Redesigning a nanobody against acyl carrier protein

The target is an acyl carrier protein from Gammaproteobacteria: MNSYEQSYQQTLQQLKEKLIELFELEEAELVADARLYQDLDIDSIDTVDLMVELKKHIGKDLSPKLFKDARTIDDVVKIIVEI

The starting binder is a 121-residue nanobody: QVQLVESGGGLVQAGGSLRLSCAASGFTLSPNIAYWYRQAPGKEREWVAAIRASDGRTRYADSVKGRFTISRDNAKNTVYLQMNSLKPEDTAVYYCNVLVLRTPLGGDEYWGQGTQVTVSA

In silico complex, binder last:
Amino acid sequence: MNSYEQSYQQTLQQLKEKLIELFELEEAELVADARLYQDLDIDSIDTVDLMVELKKHIGKDLSPKLFKDARTIDDVVKIIVEI
Amino acid sequence: QVQLVESGGGLVQAGGSLRLSCAASGFTLSPNIAYWYRQAPGKEREWVAAIRASDGRTRYADSVKGRFTISRDNAKNTVYLQMNSLKPEDTAVYYCNVLVLRTPLGGDEYWGQGTQVTVSA
Repeated sequence: MNSYEQSYQQTLQQLKEKLIELFELEEAELVADARLYQDLDIDSIDTVDLMVELKKHIGKDLSPKLFKDARTIDDVVKIIVEI
Repeated sequence: QVQLVESGGGLVQAGGSLRLSCAASGFTLSPNIAYWYRQAPGKEREWVAAIRASDGRTRYADSVKGRFTISRDNAKNTVYLQMNSLKPEDTAVYYCNVLVLRTPLGGDEYWGQGTQVTVSA
């Protein structure tokens, strides 16, 4: 597994853990192509808590402008890895 | 031209109250999310509260729950922060921020210039 793939998998797991913790989602729902709103019913106000927790855990600048086009779990993970 | 203008800051004794306002122009608050952030001297800017203007749903940082209330008046295109039971630790520059969403997680941000709140012991 190359360095990018390792970073992707680590970030994916971190995101999934927070989604389960904050929104009581099941791991089986958290597939890479799952859409945050349409498939997981996560709306914009719910993500306020998510972004606060991710920033604390990951330590990167998770500016909302980076996520303008992020619709799926995969989108979010790729953006975070590339910061 | 998009503009956010904060007002209502000042000096207040511990235990007192202040109400901050953030007047928006150049866009409509609904359906966007408005935030209050604060930055104390020597500290990183921290999130305080958020409101979705369309339905009034709110979120708060743990440090302010039960003491601060975020609200909005869509007719006036304005967001408020009612701050009660103020502590010296609440001393900071308070910033209004509006996120014009393109996705549930992100979009274009607009910031005000901030208003100073000072809480004396």

Residues are numbered sequentially along each chain, with no antibody numbering scheme. At the start, the binder's CDR2 loop faces an acidic patch of the target (Asp43, Asp46 and Asp49) beside the hydrophobic Ile45 and Val48. CDR3 reaches target Leu36, Thr47 and a loop running from Pro64 to Arg71.

Every structure and outcome here is computed, and none comes from a bench experiment. Each variant is built from and compared with the incumbent, the best design so far.

1. True or false: Ile33Val with Arg52Gln weakens binding. Prediction: false, it strengthens it, and this variant becomes the incumbent. In CDR1, the shorter valine only grazes target Ser44 and Ile45. In CDR2, glutamine keeps arginine's packing on Ile45 but gives up its salt bridge to Asp43 and hydrogen bond to Ser44. Binder Tyr35 picks up target Pro64, but the contacts do not readily explain the gain.

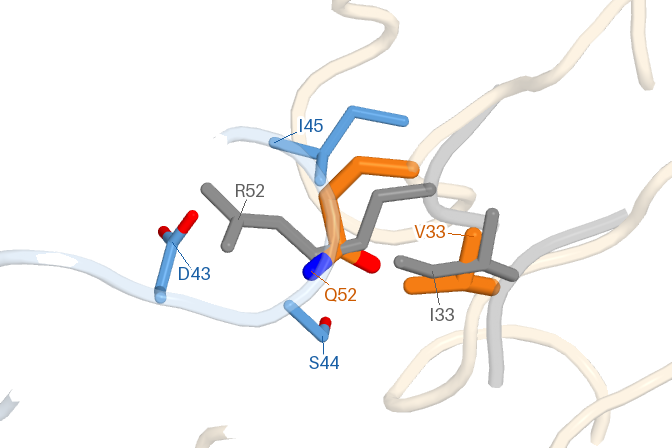
Arg52Gln and Ile33Val beside target Asp43, Ser44 and Ile45, with old side chains gray, new ones orange and target residues blue. These views use one predicted model apiece and draw its polar contacts as dashes; only those that persist from model to model count as bonds in the text.

2. Do Val33Ile and Tyr35Asp, both in CDR1, do anything to binding? Prediction: yes, they weaken it. Isoleucine regains its packing on target Ser44 and Ile45, while aspartate loses tyrosine's contact with Pro64. A small charged group is probably a poor substitute for a ring against proline, though undoing Val33 may also contribute.

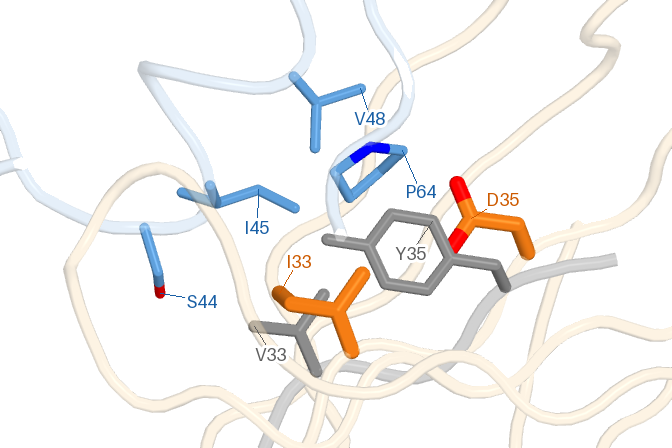
Val33Ile and Tyr35Asp with target Ser44, Ile45, Val48 and Pro64.

3. Would dropping Leu105Ile from the panel mean missing a better binder? Prediction: yes, it binds better and becomes the incumbent. This CDR3 residue still packs on target Leu36 and Thr47, but trades Phe67 for Asp43 and Ala70. Isoleucine branches closer to the backbone, which may fit this pocket better in the current pose.

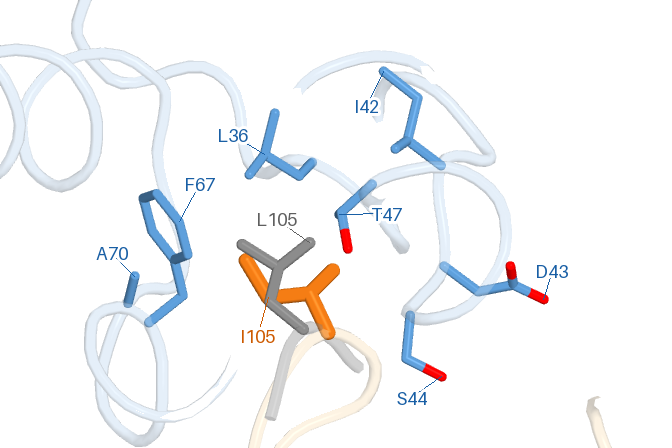
Leu105Ile among target Leu36, Asp43, Thr47, Phe67 and Ala70.

4. Is Tyr35Leu with Gly107Met worth synthesizing for tighter binding? Prediction: no, it probably binds far worse. Leucine only brushes target Val48 and Pro64, and methionine in CDR3 makes little contact with Lys68 and Asp69. The binder shifts, and its Arg102 loses a salt bridge to target Asp69. Either the missing ring or the loss of glycine's flexibility could be responsible.

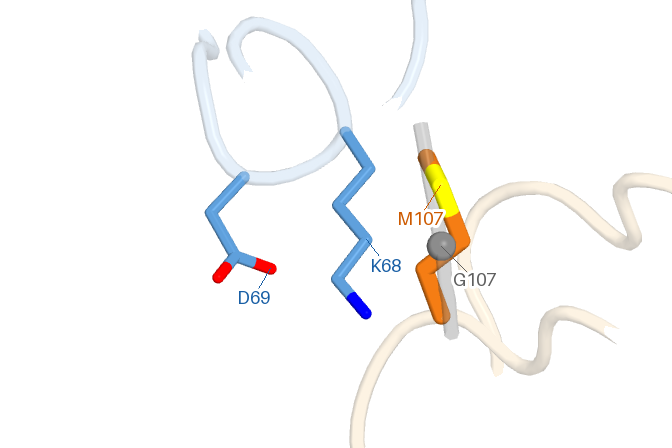
Gly107Met near target Lys68 and Asp69.

5. True or false: Thr103Trp with Gly107Asp weakens binding. Prediction: true, by a wide margin. Threonine in CDR3 packs on target Asp69 and Arg71, whereas the bulky tryptophan finds no stable partner. Aspartate forms a salt bridge with Arg71, but the binder moves and its Leu99 leaves target Pro64. The new charge pair apparently cannot make up for the disturbed loop.

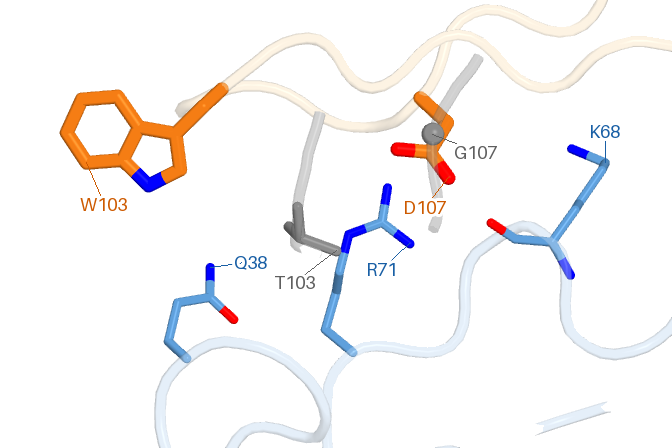
Thr103Trp and Gly107Asp with target Gln38, Lys68 and Arg71, the old binder overlaid on the new pose.

6. Do Tyr35Ser and Arg57Asn change binding at all? Prediction: yes, they weaken it. Serine loses the packing on target Pro64. In CDR2, Arg57 forms salt bridges with target Asp43 and Asp46 and lies against Ile45, while the short, neutral asparagine merely skims Ile45. Both losses are plausible causes.

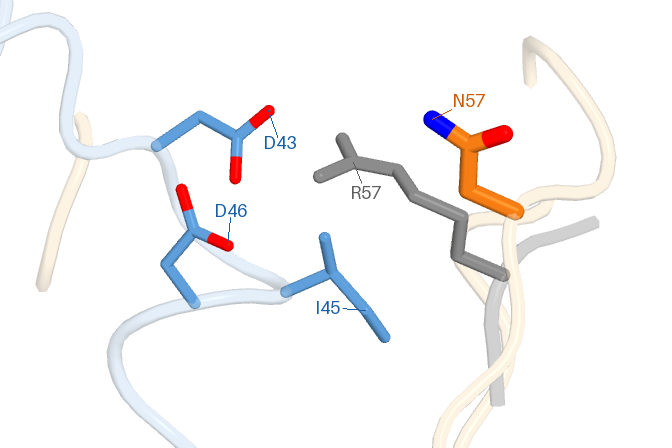
Arg57Asn facing target Asp43, Ile45 and Asp46.

7. If Asp108Glu is left off the panel, is a better binder lost? Prediction: no, it binds about the same, and the incumbent stays. The longer side chain turns a glancing CDR3 contact with target Lys68 into a salt bridge. Water competes for such charge pairs, which may be why it adds nothing evident.

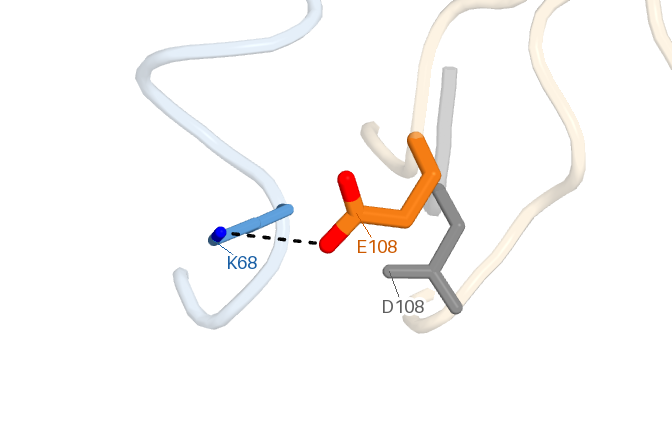
Asp108Glu beside target Lys68.

8. Is Leu99Met with Ile105Leu worth making for tighter binding? Prediction: yes, it likely binds better, and it becomes the incumbent. At CDR3 position 99, the flexible methionine exchanges leucine's contact with target Pro64 for packing on Lys65 and Lys68, whose long carbon stems can suit a hydrophobic partner. The restored Leu105 packs on Leu36 and Asp43, and hydrogen-bonds through its backbone to Ser44. The pose shifts, bringing binder Tyr35, Tyr37 and Trp47 against target Lys65, Pro64 and Met51, respectively. Since isoleucine wins at 105 earlier, the preference there seems to depend on context.

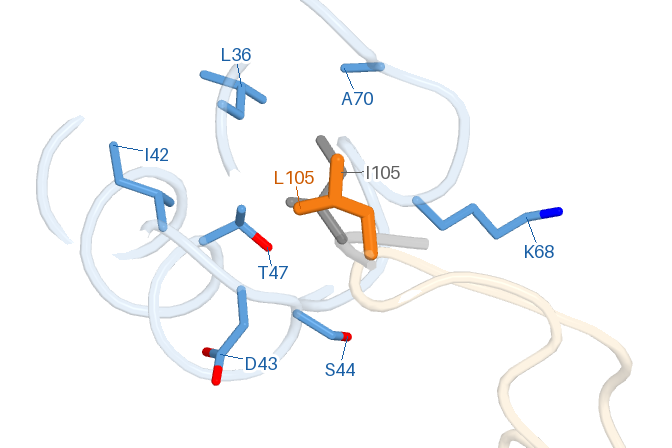
Ile105Leu with target Leu36, Asp43, Ser44, Thr47 and Ala70.

9. True or false: Pro104Val with Leu105Ile weakens binding. Prediction: true, severely. Proline in CDR3 packs on target Tyr37 and makes a backbone hydrogen bond with Ser44. Valine keeps Tyr37 but bonds to Thr47 instead, while isoleucine reaches Met51, Phe67 and Ala70. The binder shifts, and its Tyr35 and Tyr37 both lose target Pro64, so the added packing may come at the expense of the wider interface.

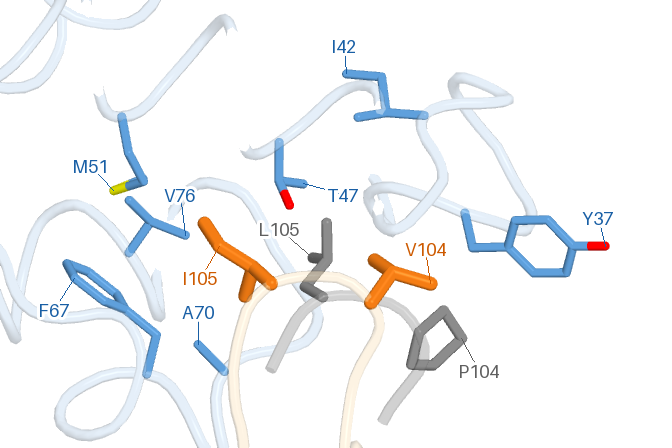
Leu105Ile and Pro104Val with target Tyr37, Thr47, Met51 and Phe67, the old binder overlaid on the new pose.

10. Do Ile51Val and Leu105Ala have any effect on binding? Prediction: yes, they weaken it greatly. CDR2 position 51 hardly meets target Ile45 with either side chain. Alanine loses leucine's contacts with Leu36, Asp43 and Ser44, and only grazes Asp69. Binder Tyr35 and Asn97 also release target Lys65. Shortening 105 looks the likelier cause, though it is not tested alone.

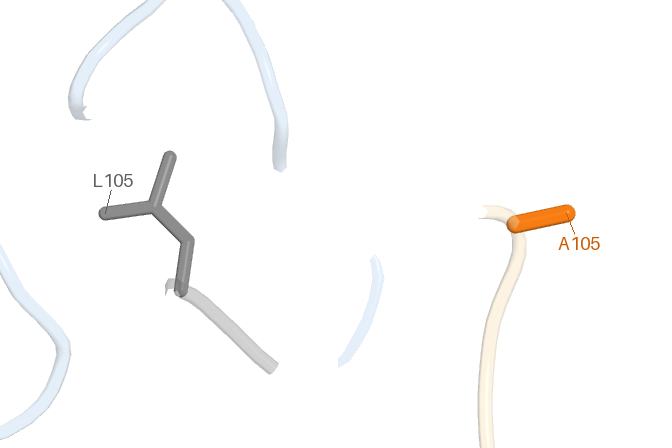
Leu105Ala, with the old binder overlaid on the new pose and no target residue near enough to draw.

11. Would skipping Thr58Asn with Arg59His mean missing a better binder? Prediction: no, binding declines sharply. CDR2 position 58 loses only a faint contact with target Ile45. Histidine keeps arginine's packing on Ile45, Val48 and Asp49, but not its salt bridges to Asp46 and Asp49. Being shorter and mostly uncharged, it probably serves this acidic patch poorly.

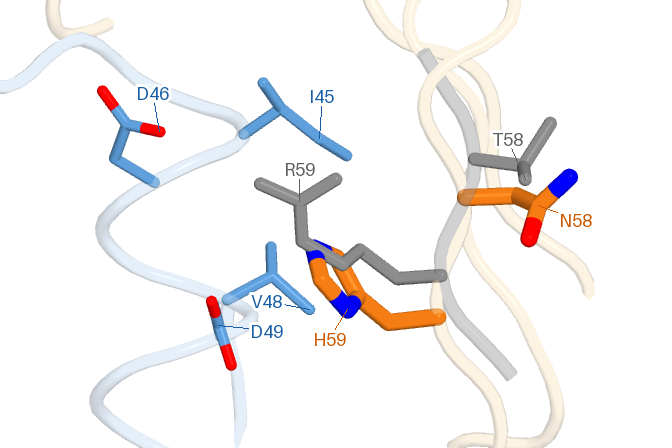
Arg59His and Thr58Asn near target Ile45, Asp46, Val48 and Asp49.

12. Is Leu105Pro with Glu109Tyr worth synthesizing for a tighter binder? Prediction: no, it probably binds much worse. Proline, which has no backbone NH to donate, leaves target Leu36, Asp43 and Ser44 for Arg71. Tyrosine, further along CDR3, packs on Lys65 and Lys68 but cannot reproduce glutamate's salt bridge to Lys65. Either change could account for the decline.

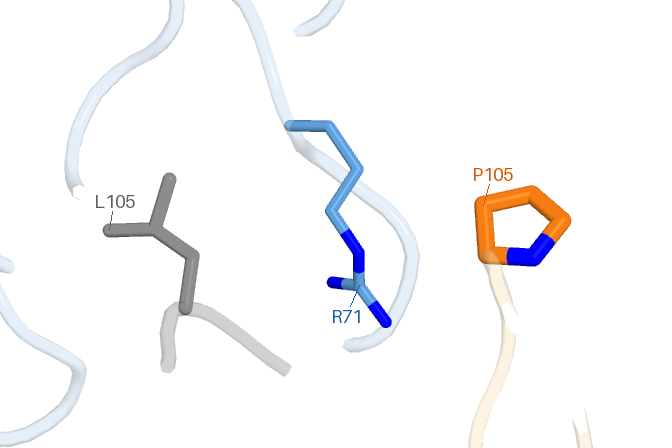
Leu105Pro by target Arg71, the old binder overlaid on the new pose.

13. True or false: Leu105Phe weakens binding. Prediction: true, and greatly. The ring only brushes target Leu36 and Phe67, and leucine's backbone bond to Ser44 disappears. Binder Tyr35, Asn97 and Met99 all lose target Lys65. This single replacement suggests that hydrophobicity is not enough at 105, and that shape matters too.

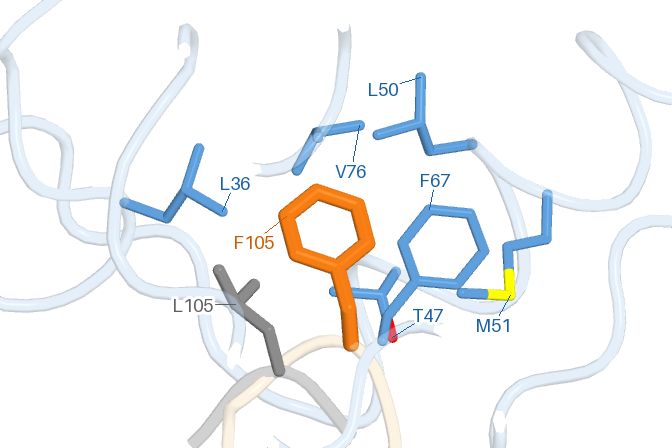
Leu105Phe with target Leu36, Thr47, Met51 and Phe67, the old binder overlaid on the new pose.

14. Does Pro104Val do anything on its own? Prediction: yes, it weakens binding substantially. Valine packs on target Tyr37, Asp43 and Thr47, and the backbone bond again moves from Ser44 to Thr47. The pose shifts, and the binder's Tyr35 and Tyr37 lose target Pro64, as in variant 9. Proline's rigid ring probably holds CDR3 in a shape that suits the rest of the interface.

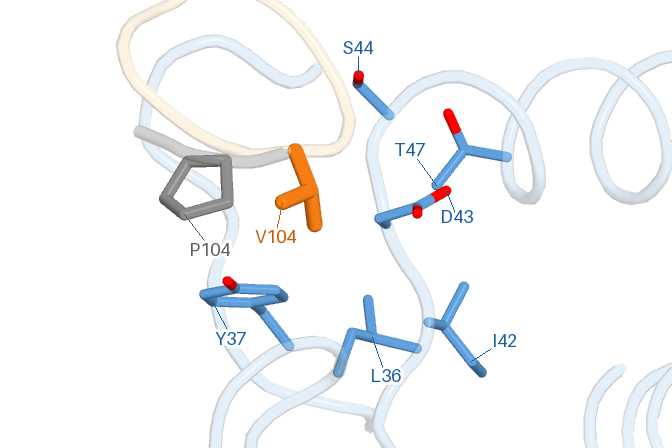
Pro104Val with target Tyr37, Asp43, Ser44 and Thr47, the old binder overlaid on the new pose.

15. Would dropping Arg57Phe with Leu105Ile forfeit a better binder? Prediction: no, binding falls steeply. The complex cannot be placed reliably, so the new contacts are unknown. Phenylalanine cannot form arginine's salt bridges to target Asp43 and Asp46, a plausible cause, though the change at 105 may contribute.

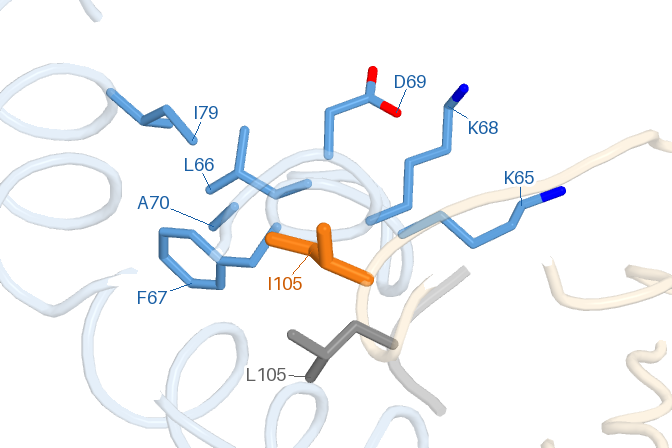
Leu105Ile near target Phe67, Lys68 and Ala70, the variant overlaid on the earlier design's pose.

16. Is Ala50Trp with Arg57Tyr worth making for tighter binding? Prediction: no, it probably binds far worse, and again no dependable pose emerges. Tyrosine removes the positive charge facing target Asp43 and Asp46. Tryptophan puts a large ring in CDR2 where alanine just reaches Ile45, and may crowd the interface.

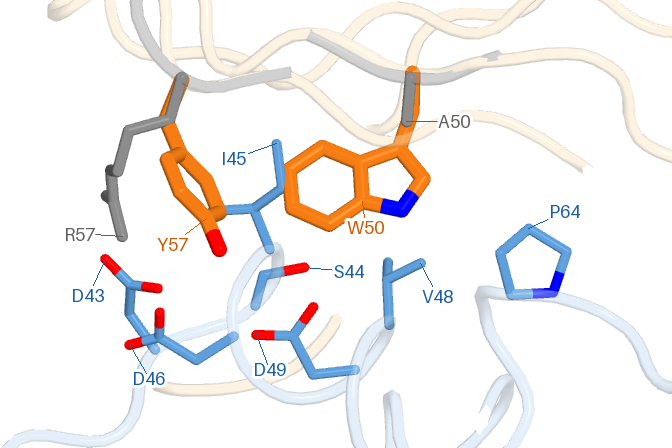
Arg57Tyr and Ala50Trp near target Asp43, Ile45, Asp46 and Val48, the variant overlaid on the earlier design's pose.

17. True or false: Leu101Gln with Leu105Thr weakens binding. Prediction: true, by a large margin. CDR3 position 101 swaps a marginal contact with target Ser44 for one with Arg71. Threonine leaves Leu36, Asp43 and Ser44, and bonds to Arg71 through its backbone. Binder Arg59 also loses its salt bridge to target Asp46. Two polar replacements may leave the loop without its hydrophobic anchor.

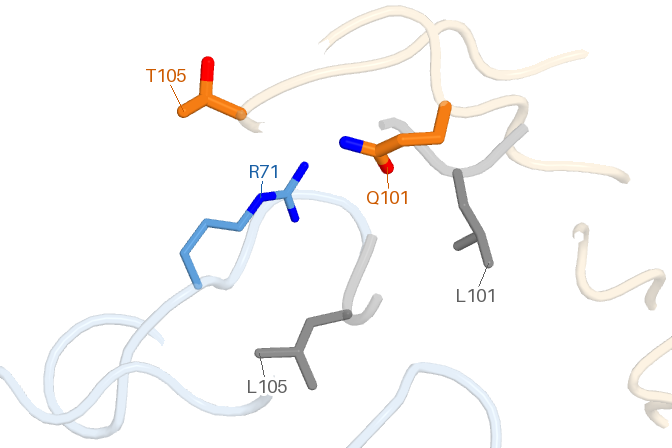
Leu105Thr and Leu101Gln near target Arg71, the old binder overlaid on the new pose.

18. Do Met99Val and Pro104Gly alter binding? Prediction: yes, they weaken it greatly. Neither new residue keeps a lasting contact, so methionine's packing on target Lys65 and Lys68 goes, along with proline's hold on target Tyr37 and Ser44. Valine may be too short to reach, and glycine may leave CDR3 too loose.

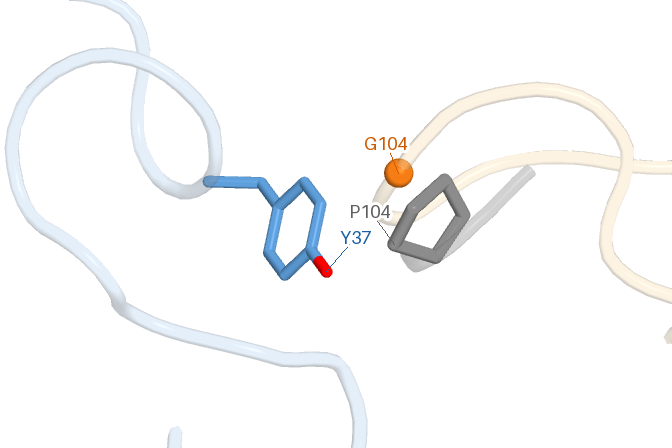
Pro104Gly near target Tyr37.

The best design overall is variant 8, which carries Ile33Val, Arg52Gln and Leu99Met, with position 105 back at leucine. It is predicted to bind far better than the starting nanobody, with a confidently modelled interface.

Its sequence is: QVQLVESGGGLVQAGGSLRLSCAASGFTLSPNVAYWYRQAPGKEREWVAAIQASDGRTRYADSVKGRFTISRDNAKNTVYLQMNSLKPEDTAVYYCNVMVLRTPLGGDEYWGQGTQVTVSA

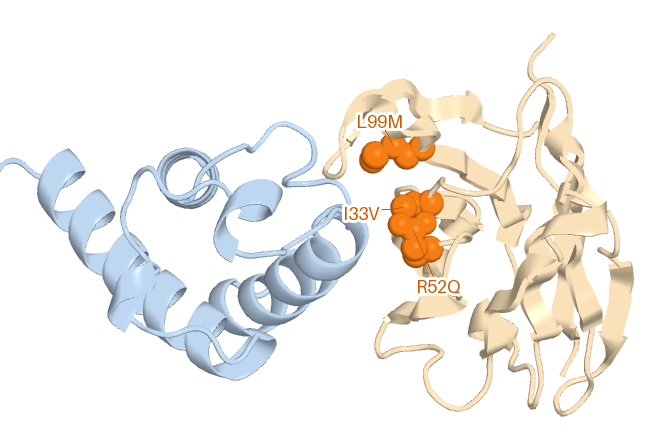
The final complex, with the target pale blue, the binder pale orange and side chains that differ from the start as orange spheres.

For this target, the predictions favor long, positive side chains at binder positions 57 and 59, where arginines pair with target Asp43, Asp46 and Asp49 while packing on Ile45. Position 52 can do without that charge. They also favor an aromatic surface, with binder Tyr35 and Tyr37 against target Pro64 and Lys65, and framework Trp47 against Val48, Met51 and Val52. In CDR3, Asn97, Met99 and Glu109 surround target Lys65 with a hydrogen bond, flexible packing and an opposite charge.

The clearest preferences, supported by single replacements, are proline at 104 and a medium-sized aliphatic residue at 105, which is leucine in the final pose. The predictions argue against valine at 104 and phenylalanine at 105. More tentatively, since these changes come in pairs, they discourage small or polar residues at 105, removing the ring at 35, and neutralizing 57 or 59. An extra salt bridge or more local packing need not help, especially when the binder shifts and loses contacts elsewhere.